The starting design was a nanobody set against a putative glycosyl transferase from Enterobacteriaceae, possibly just one domain of it. Every statement about binding here rests on a prediction, and the structures too were computed, not measured.

The target sequence: MKILVYGINYSPELTGIGKYTGEMVEWMARQGHEVRVITAPPYYPEWQVGVNYSSWRYRREEGDATVWRCPLYVPKQPSTLKRLMHLGSFALSSFFPLMAQRRWKPDRIIGVVPTLFCTPGCAC

The starting nanobody, numbered sequentially along its chain: QVQLQESGGGLVQAGGSLRLSCAASGNTYSIIDYGWYRQAPGKEREFVAAIDLKGGTHYADSVKGRFTISRDNAKNTVYLQMNSLKPEDTAVYYCASDIGFYWGQGTQVTVSS

The predicted pose of the binder on its target:
């Protein structure tokens, strides 16, 4: 089955949504599913982009799944406004990689958000 | 909205222990995670510890083995147990929730030599 996962937080983040999304994708890949992930570089909970990652460049990674890392704003000291800018920057930068997946024709799309709810239209 | 209030800060001698608390109030049903951050005078705020809804934890390298984060969901409270305190742990400690959306006012921790 072709599964597209879209979420701002992902592996190798060690706690929170990014950790559990990473475990889910790894499990789906082991079940023989073809998995693609559109996400950001790891930054949470430190609010600092992880070593060997960039906040300003697109990156594609191959492994258990194919992963696109999209650039985004990562504030050092988040506030309400900076959080909104942070989320908005990811939404903008991820738009084209996300739309490009239409040609791949995924069987399922999983949207992972900070509030732990599926987006409308997810087959979750 | 959520309000966070830290408590338990104070003055302690090096090698001592202190336990910080952070009580959450308001619409707490949506709280997924908590974190502790600290800011020493003249320095940027830095990450200390985080705990997620399932109890998964992550610590900064500088505090691993000395600090323990925990949460009590019934009381909507997160704790930071600080052991083997060093003068370099002196800072204002901030509680945060919902991936940095809510922040407390901070509590001062001072470790004397």
């Amino acid at each position: 089955m072709k599964i597209l996962v879209y979420g701002i937080n992902y592996s190798p983040e060690l706690t929170g949504i990014g950790k559990y999304t990473g475990e889910m994708v790894e499990w789906m890949a082991r079940q023989g599913h073809e998995v693609r992930v559109i996400t950001a570089p790891p930054y949470y909970p430190e609010w600092q982009v992880g070593v060997n990652y960039s906040s300003w460049r697109y990156r594609r990674e191959e492994g258990d799944a194919t992963v696109w890392r999209c650039p985004l704003y990562v504030p050092k000291q988040p506030s309400t406004l900076k959080r909104l800018m942070h989320l908005g920057s990811f939404a903008l930068s991820s738009f084209f990689p996300l739309m490009a997946q239409r040609r791949w024709k995924p069987d399922r799309i999983i949207g992972v958000v900070p509030t732990l709810f599926c987006t409308p239209g997810c087959a979750c | 909205q959520v309000q966070l209030q830290e408590s338990g800060g104070g003055l302690v001698q090096a090698g001592g222990s202190l336990r910080l608390s952070c009580a959450a109030s308001g619409n707490t049903y949506s709280i997924i995670d908590y974190g502790w951050y600290r800011q020493a005078p003249g320095k940027e705020r830095e990450f200390v510890a985080a705990i997620d809804l399932k109890g998964g934890t992550h610590y900064a390298d500088s505090v691993k083995g000395r600090f323990t984060i925990s949460r009590d969901n019934a009381k909507n409270t997160v704790y930071l147990q600080m052991n083997s305190l060093k003068p370099e742990d002196t800072a204002v400690y901030y509680c945060a929730s919902d991936i940095g959306f809510y922040w407390g006012q901070g509590t001062q921790v001072t470790v004397s030599s």

The binder's CDR2 lay against the target's Leu14 to Tyr20 stretch, with binder Asp52 hydrogen-bonding to target Thr15, Tyr20 and the backbone of Gly16. CDR3 reached toward target Tyr44, Trp47 and Arg83, while Asp33 of CDR1 hydrogen-bonded to that same tyrosine. The framework leaned on the target loops around Pro45 and Pro78.

Trial 1 made two changes in the binder's CDR2, D52N and G56A, and computed binding went down sharply. Asp52 had held its hydrogen-bond network, and the Gly56 backbone had bonded to target Thr15. The variant could not be placed reliably, so blaming the lost charge or the added methyl would be a guess.

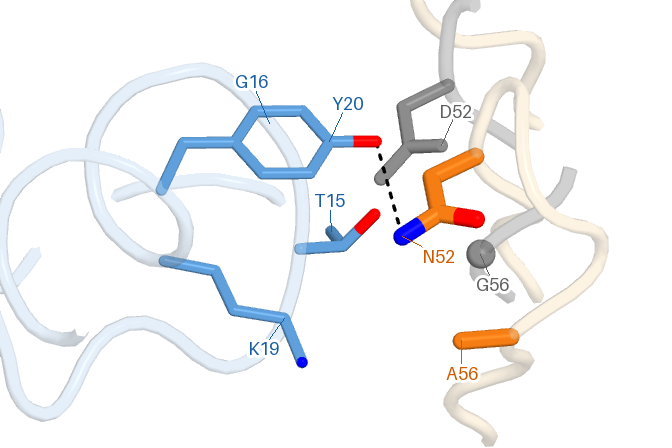
D52N and G56A near target Thr15, Gly16 and Tyr20, with old side chains gray, new ones orange and target residues blue. The close-ups each come from a single predicted structure, whose polar contacts are dashed; the text follows the consensus of the predictions, so the two can differ.

Trial 2 paired D52Y with I99L and was predicted to destabilize the complex severely. In CDR3, Ile99 had rested against target Tyr44, Trp47, Arg83 and Pro114. No dependable structure emerged, though a tyrosine may have been too bulky for the aspartate's polar niche.

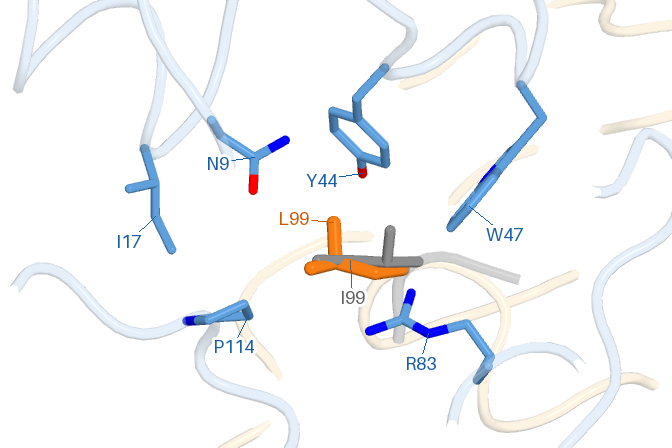
I99L among target Tyr44, Trp47, Arg83 and Pro114.

In trial 3, L53W and D98N improved predicted binding. Leu53 in CDR2 had lacked a lasting partner, whereas tryptophan spread across target Gly16, Ile17 and Tyr20. Binder position 98 only grazed target Arg83, before and after. The broad indole covering the start of a helix seemed the likelier cause, though neither change was tested alone. Both were carried forward.

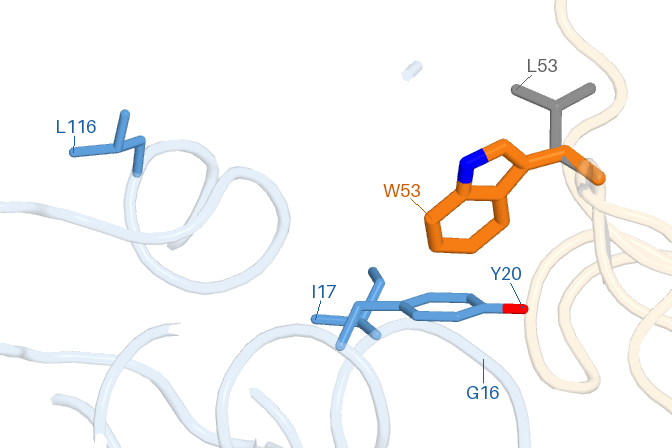
L53W beside target Gly16, Ile17 and Tyr20.

Trial 4 tried D52E with N98E, and predicted binding was greatly reduced. The model gave no trustworthy arrangement. Glutamate kept the charge at binder position 52, but its extra methylene may have overshot the hydrogen-bond partners on the target.

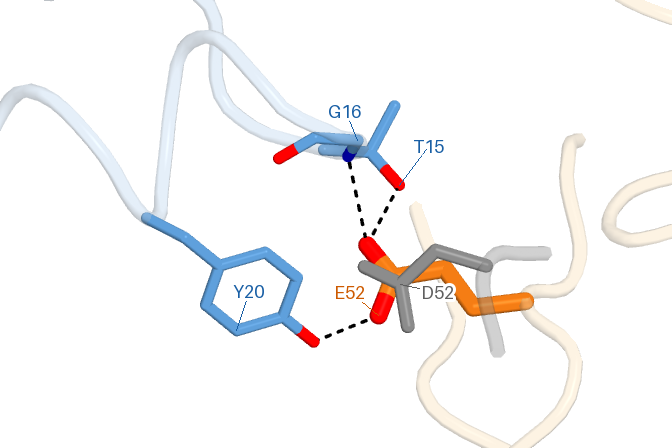
D52E near target Thr15, Gly16 and Tyr20.

With I32F and D52L in trial 5, computed binding fell steeply. Ile32 in CDR1 had only brushed target Ile17, and the new contacts could not be established. Leucine, however, had no way to replace the side-chain hydrogen bonds of binder Asp52.

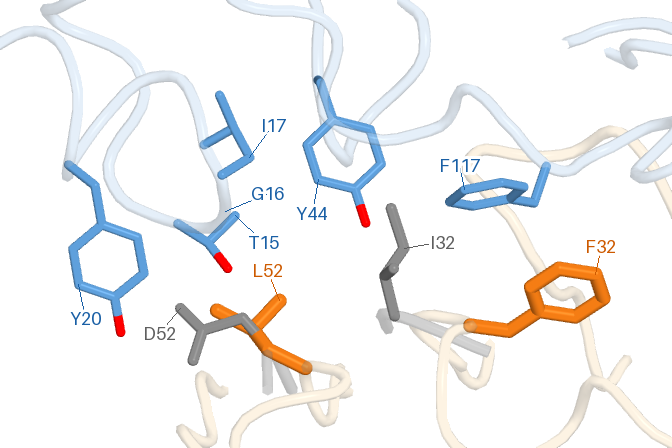
I32F and D52L with target Thr15, Ile17, Tyr20 and Tyr44.

Trial 6 brought G100P and Y102R into CDR3, and the pair was predicted to stabilize the complex. Gly100 had skimmed target Trp47, Pro78 and Arg83, and neither new residue held a steady contact. Instead the binder shifted: its Asn98 backbone bonded to target Arg83, its Asp33 settled against target Tyr44, and its Phe101 against target Pro78. The hydrogen bonds to target Thr15 were lost, and binder Ile99 left target Tyr44. Proline may have stiffened the loop in a useful shape, but its effect was not separated from the arginine's. Both changes were kept.

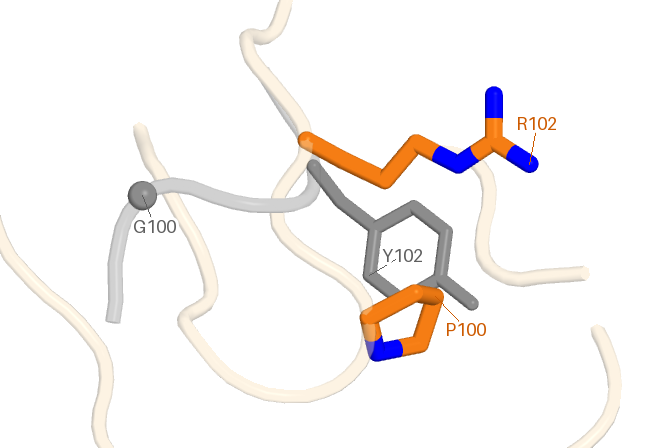
G100P and Y102R, with the old binder laid onto the new pose.

Trial 7 combined D52N with N98T, and predicted binding dropped far below the best design so far. Binder Asp52 had still been bonding to target Gly16 and Tyr20, and binder Asn98 to target Arg83. No credible pose remained, which again hinted that a neutral amide could not replace the carboxylate.

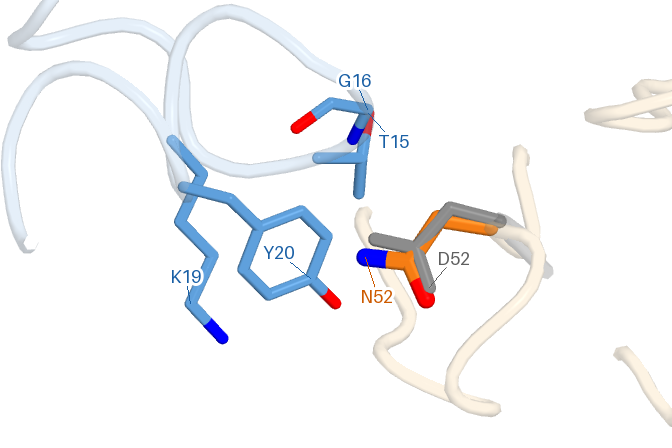
D52N laid onto the earlier design's pose, near target Thr15, Gly16 and Tyr20.

K54H and H58N, in trial 8, were predicted to destabilize the complex strongly. In CDR2, Lys54 had lain against target Tyr20, while His58 had touched target Leu14, Thr15 and Pro45 and hydrogen-bonded to Glu46. Asparagine perhaps could not span those two loops, but the modelled placement was too uncertain to tell.

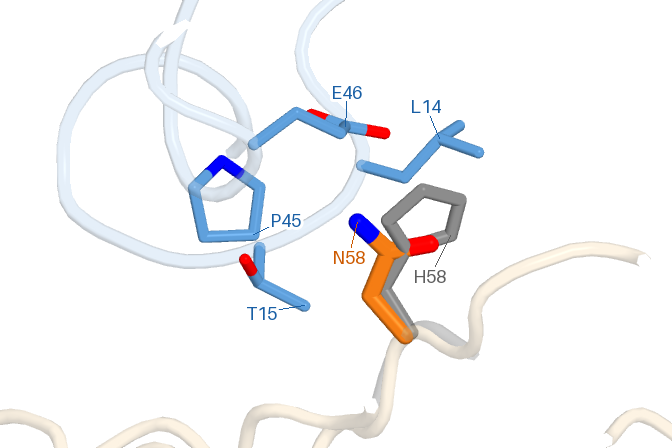
H58N laid onto the earlier design's pose, near target Leu14, Thr15, Pro45 and Glu46.

Trial 9 introduced Y29D and F101L, and computed binding went up. Position 29 in CDR1 had no steady contact in either form. Binder Phe101 had rested on target Trp47 and Pro78, and leucine sat on Pro78 and Ser79. Binder Asp52 and Gly56 regained their bonds to target Thr15, and binder Asn98 met target Tyr44. The smaller side chain may have let the binder seat better, although the new charge could also have mattered. Both changes joined the best design so far.

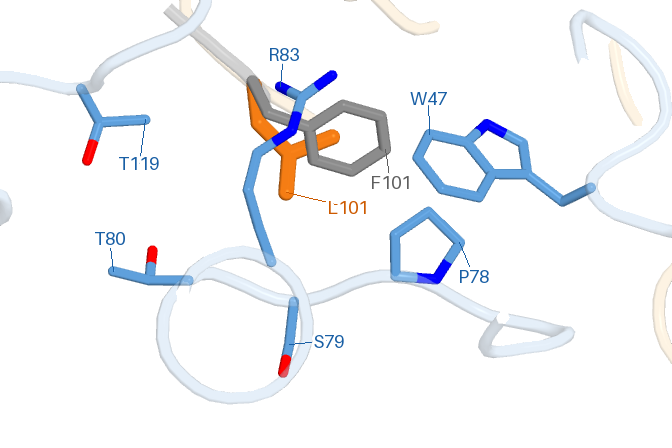
F101L beside target Trp47, Pro78 and Ser79.

Trial 10, K54T with N98W, greatly reduced predicted binding. Binder Thr54 lost the lysine's hold on target Tyr20. Binder Trp98 kept the backbone bond to target Arg83 but gave up the asparagine's side-chain bond to it and the contact with target Tyr44. The bonds to target Thr15 also disappeared, and either change could have been responsible.

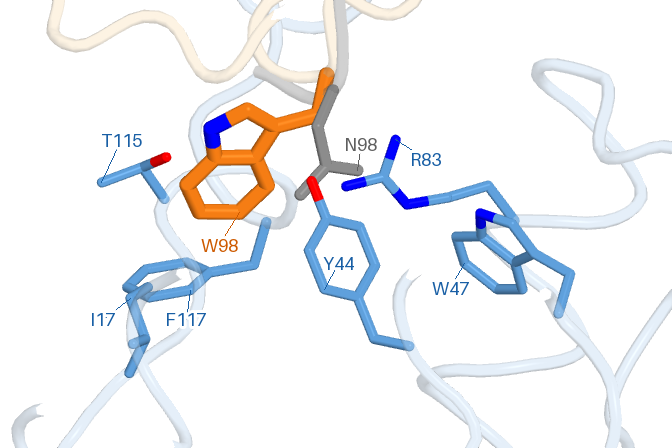
N98W near target Tyr44, Trp47 and Arg83.

In trial 11, N98D and I99V sent computed binding down. Binder Asp98 traded hydrogen bonds for a salt bridge with target Arg83, and binder Val99 found target Thr115. However, the bonds to target Thr15 went, as did the contact between framework Tyr37 and target Trp47. The new charge pair apparently did not cover the losses.

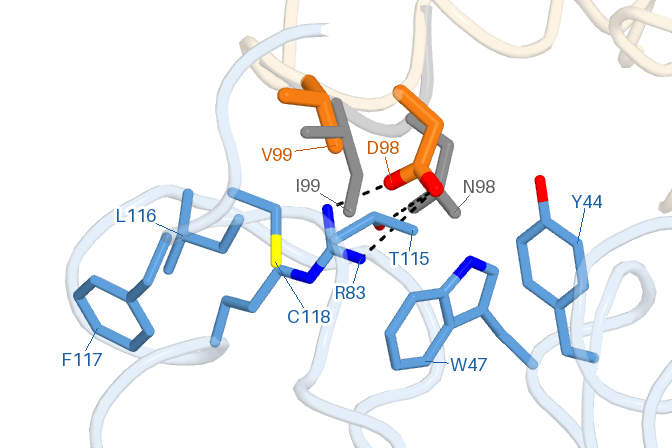
N98D and I99V with target Tyr44, Arg83 and Thr115.

Trial 12 joined K54R to N98D and was predicted to destabilize the complex markedly. Binder Arg54 still lay on target Tyr20, but this time Asp98 made only a backbone bond to target Arg83. The binder moved, pulling its Trp103 off target Pro78 and its Tyr37 off target Trp47, and those framework losses probably contributed.

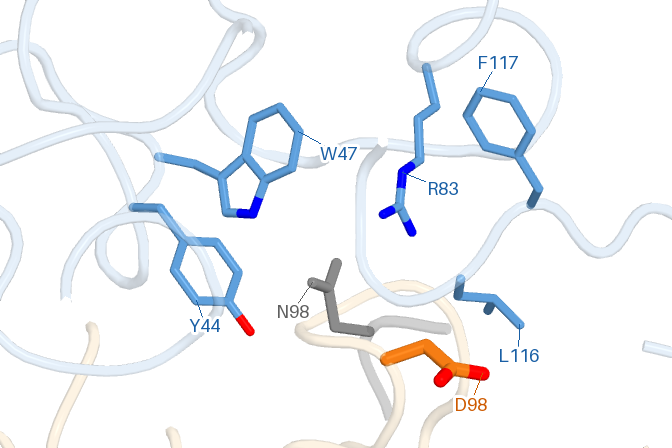
N98D near target Tyr44, Trp47 and Arg83.

After K54W and L101Y in trial 13, predicted binding was much reduced. Binder Tyr101 kept the leucine's contacts, reached target Arg83 and bonded to the backbone of target Pro78. Binder Trp54 stayed on target Tyr20, but the neighbouring Trp53 came away from target Gly16 and Ile17. Two adjacent indoles may have crowded each other, outweighing any gain in CDR3.

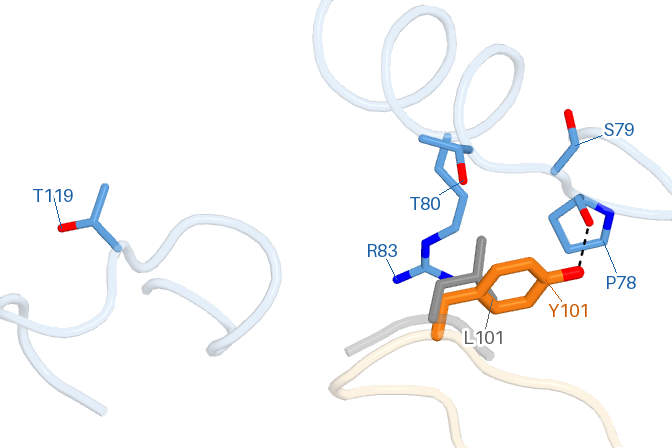
L101Y beside target Pro78, Ser79 and Arg83.

Trial 14 tested K54V and I99S, and computed binding went down. Binder Val54 still touched target Tyr20, and binder Ser99, like the isoleucine, only grazed target Arg83, now brushing Pro114 and Thr115 too. These contacts did not explain the decline.

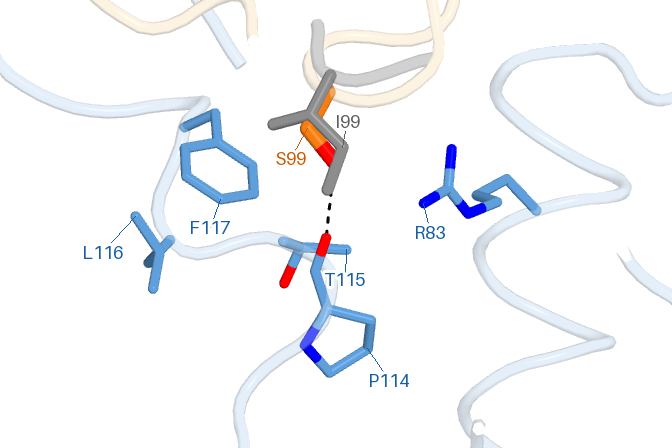
I99S near target Arg83, Pro114 and Thr115.

A50F and W53I followed in trial 15, with a large fall in predicted binding. Binder Phe50 extended the alanine's contact with target Pro45 to Thr15 and Tyr44, but binder Ile53 held none of the tryptophan's partners. The pose shifted, and binder Gly56 lost its bond to target Thr15. Added bulk at one site and lost coverage at the other were both plausible causes.

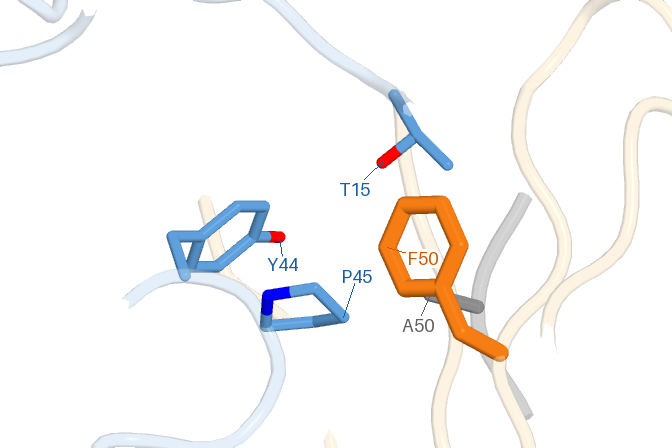
A50F among target Thr15, Tyr44 and Pro45.

Trial 16 made G56Y and L101S, which were predicted to destabilize the complex substantially. Binder Tyr56 leaned on target Lys19 and Tyr20 in place of the glycine's backbone bond to Thr15. Binder Ser101 let go of target Pro78 and Ser79 and merely skimmed Thr80. The binder shifted and its Asn98 side chain released target Arg83, suggesting that both loops were disturbed.

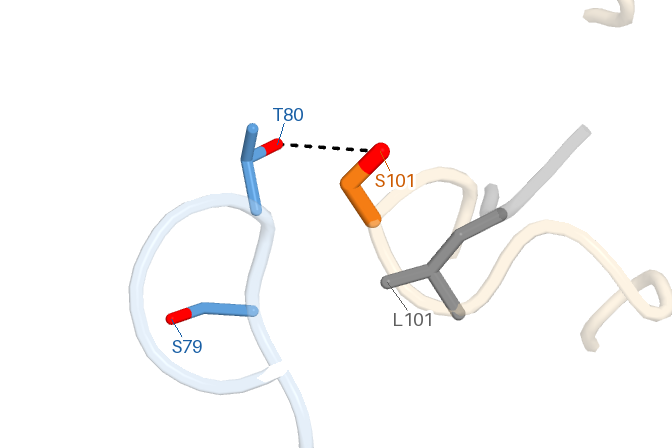
L101S near target Ser79 and Thr80, with the old binder laid onto the new pose.

In trial 17, W53L and P100N drove computed binding far down. Binder Leu53 scarcely reached target Tyr20, where tryptophan had covered a whole patch. Binder Asn100 gained target Trp47, but the pose moved, and binder Asn98 lost target Tyr44 and its side-chain bond to Arg83. Losing the indole, the proline's rigidity or both could have accounted for this.

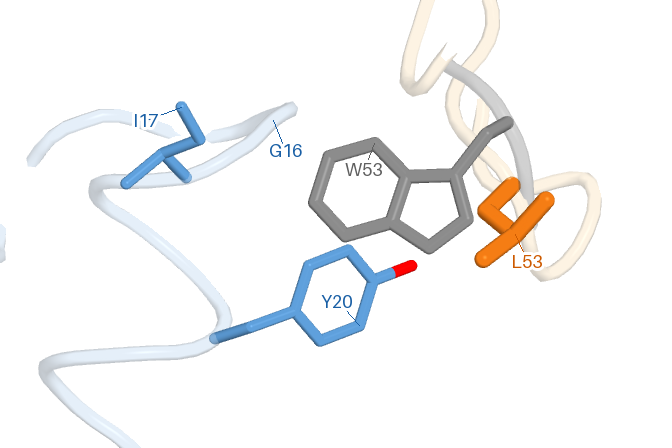
W53L beside target Gly16, Ile17 and Tyr20.

The best design overall came from trial 9. It carried Y29D, L53W, D98N, G100P, F101L and Y102R, with a confidently modelled interface and predicted binding far above the start.

Its sequence: QVQLQESGGGLVQAGGSLRLSCAASGNTDSIIDYGWYRQAPGKEREFVAAIDWKGGTHYADSVKGRFTISRDNAKNTVYLQMNSLKPEDTAVYYCASNIPLRWGQGTQVTVSS

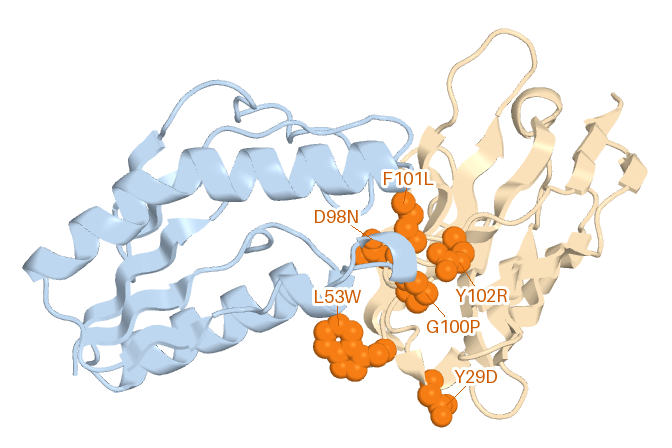
The whole final complex, with the target pale blue, the binder pale orange and side chains that differ from the start as orange spheres.

So what did this target want? Around target Thr15 to Tyr20, the predictions favored a short carboxylate at binder position 52 and a broad aromatic at 53, supported by Lys54, Gly56 and His58. In CDR3 they favored a neutral amide at 98, facing target Tyr44 and Arg83, and a medium-sized hydrophobic residue at 101, on target Pro78, with binder Pro100 possibly shaping the loop. The binder's Asp33, Tyr37, Phe47, Ala50 and Trp103 held the target loops, alongside a salt bridge from binder Glu44 to target Lys76.

The predictions disfavored every variant that replaced binder Asp52, Trp53, Lys54 or Gly56, although changes always came in pairs, so each position's share remained an inference. They also disfavored bulky additions that won local contacts while loosening CDR2's hold on the target.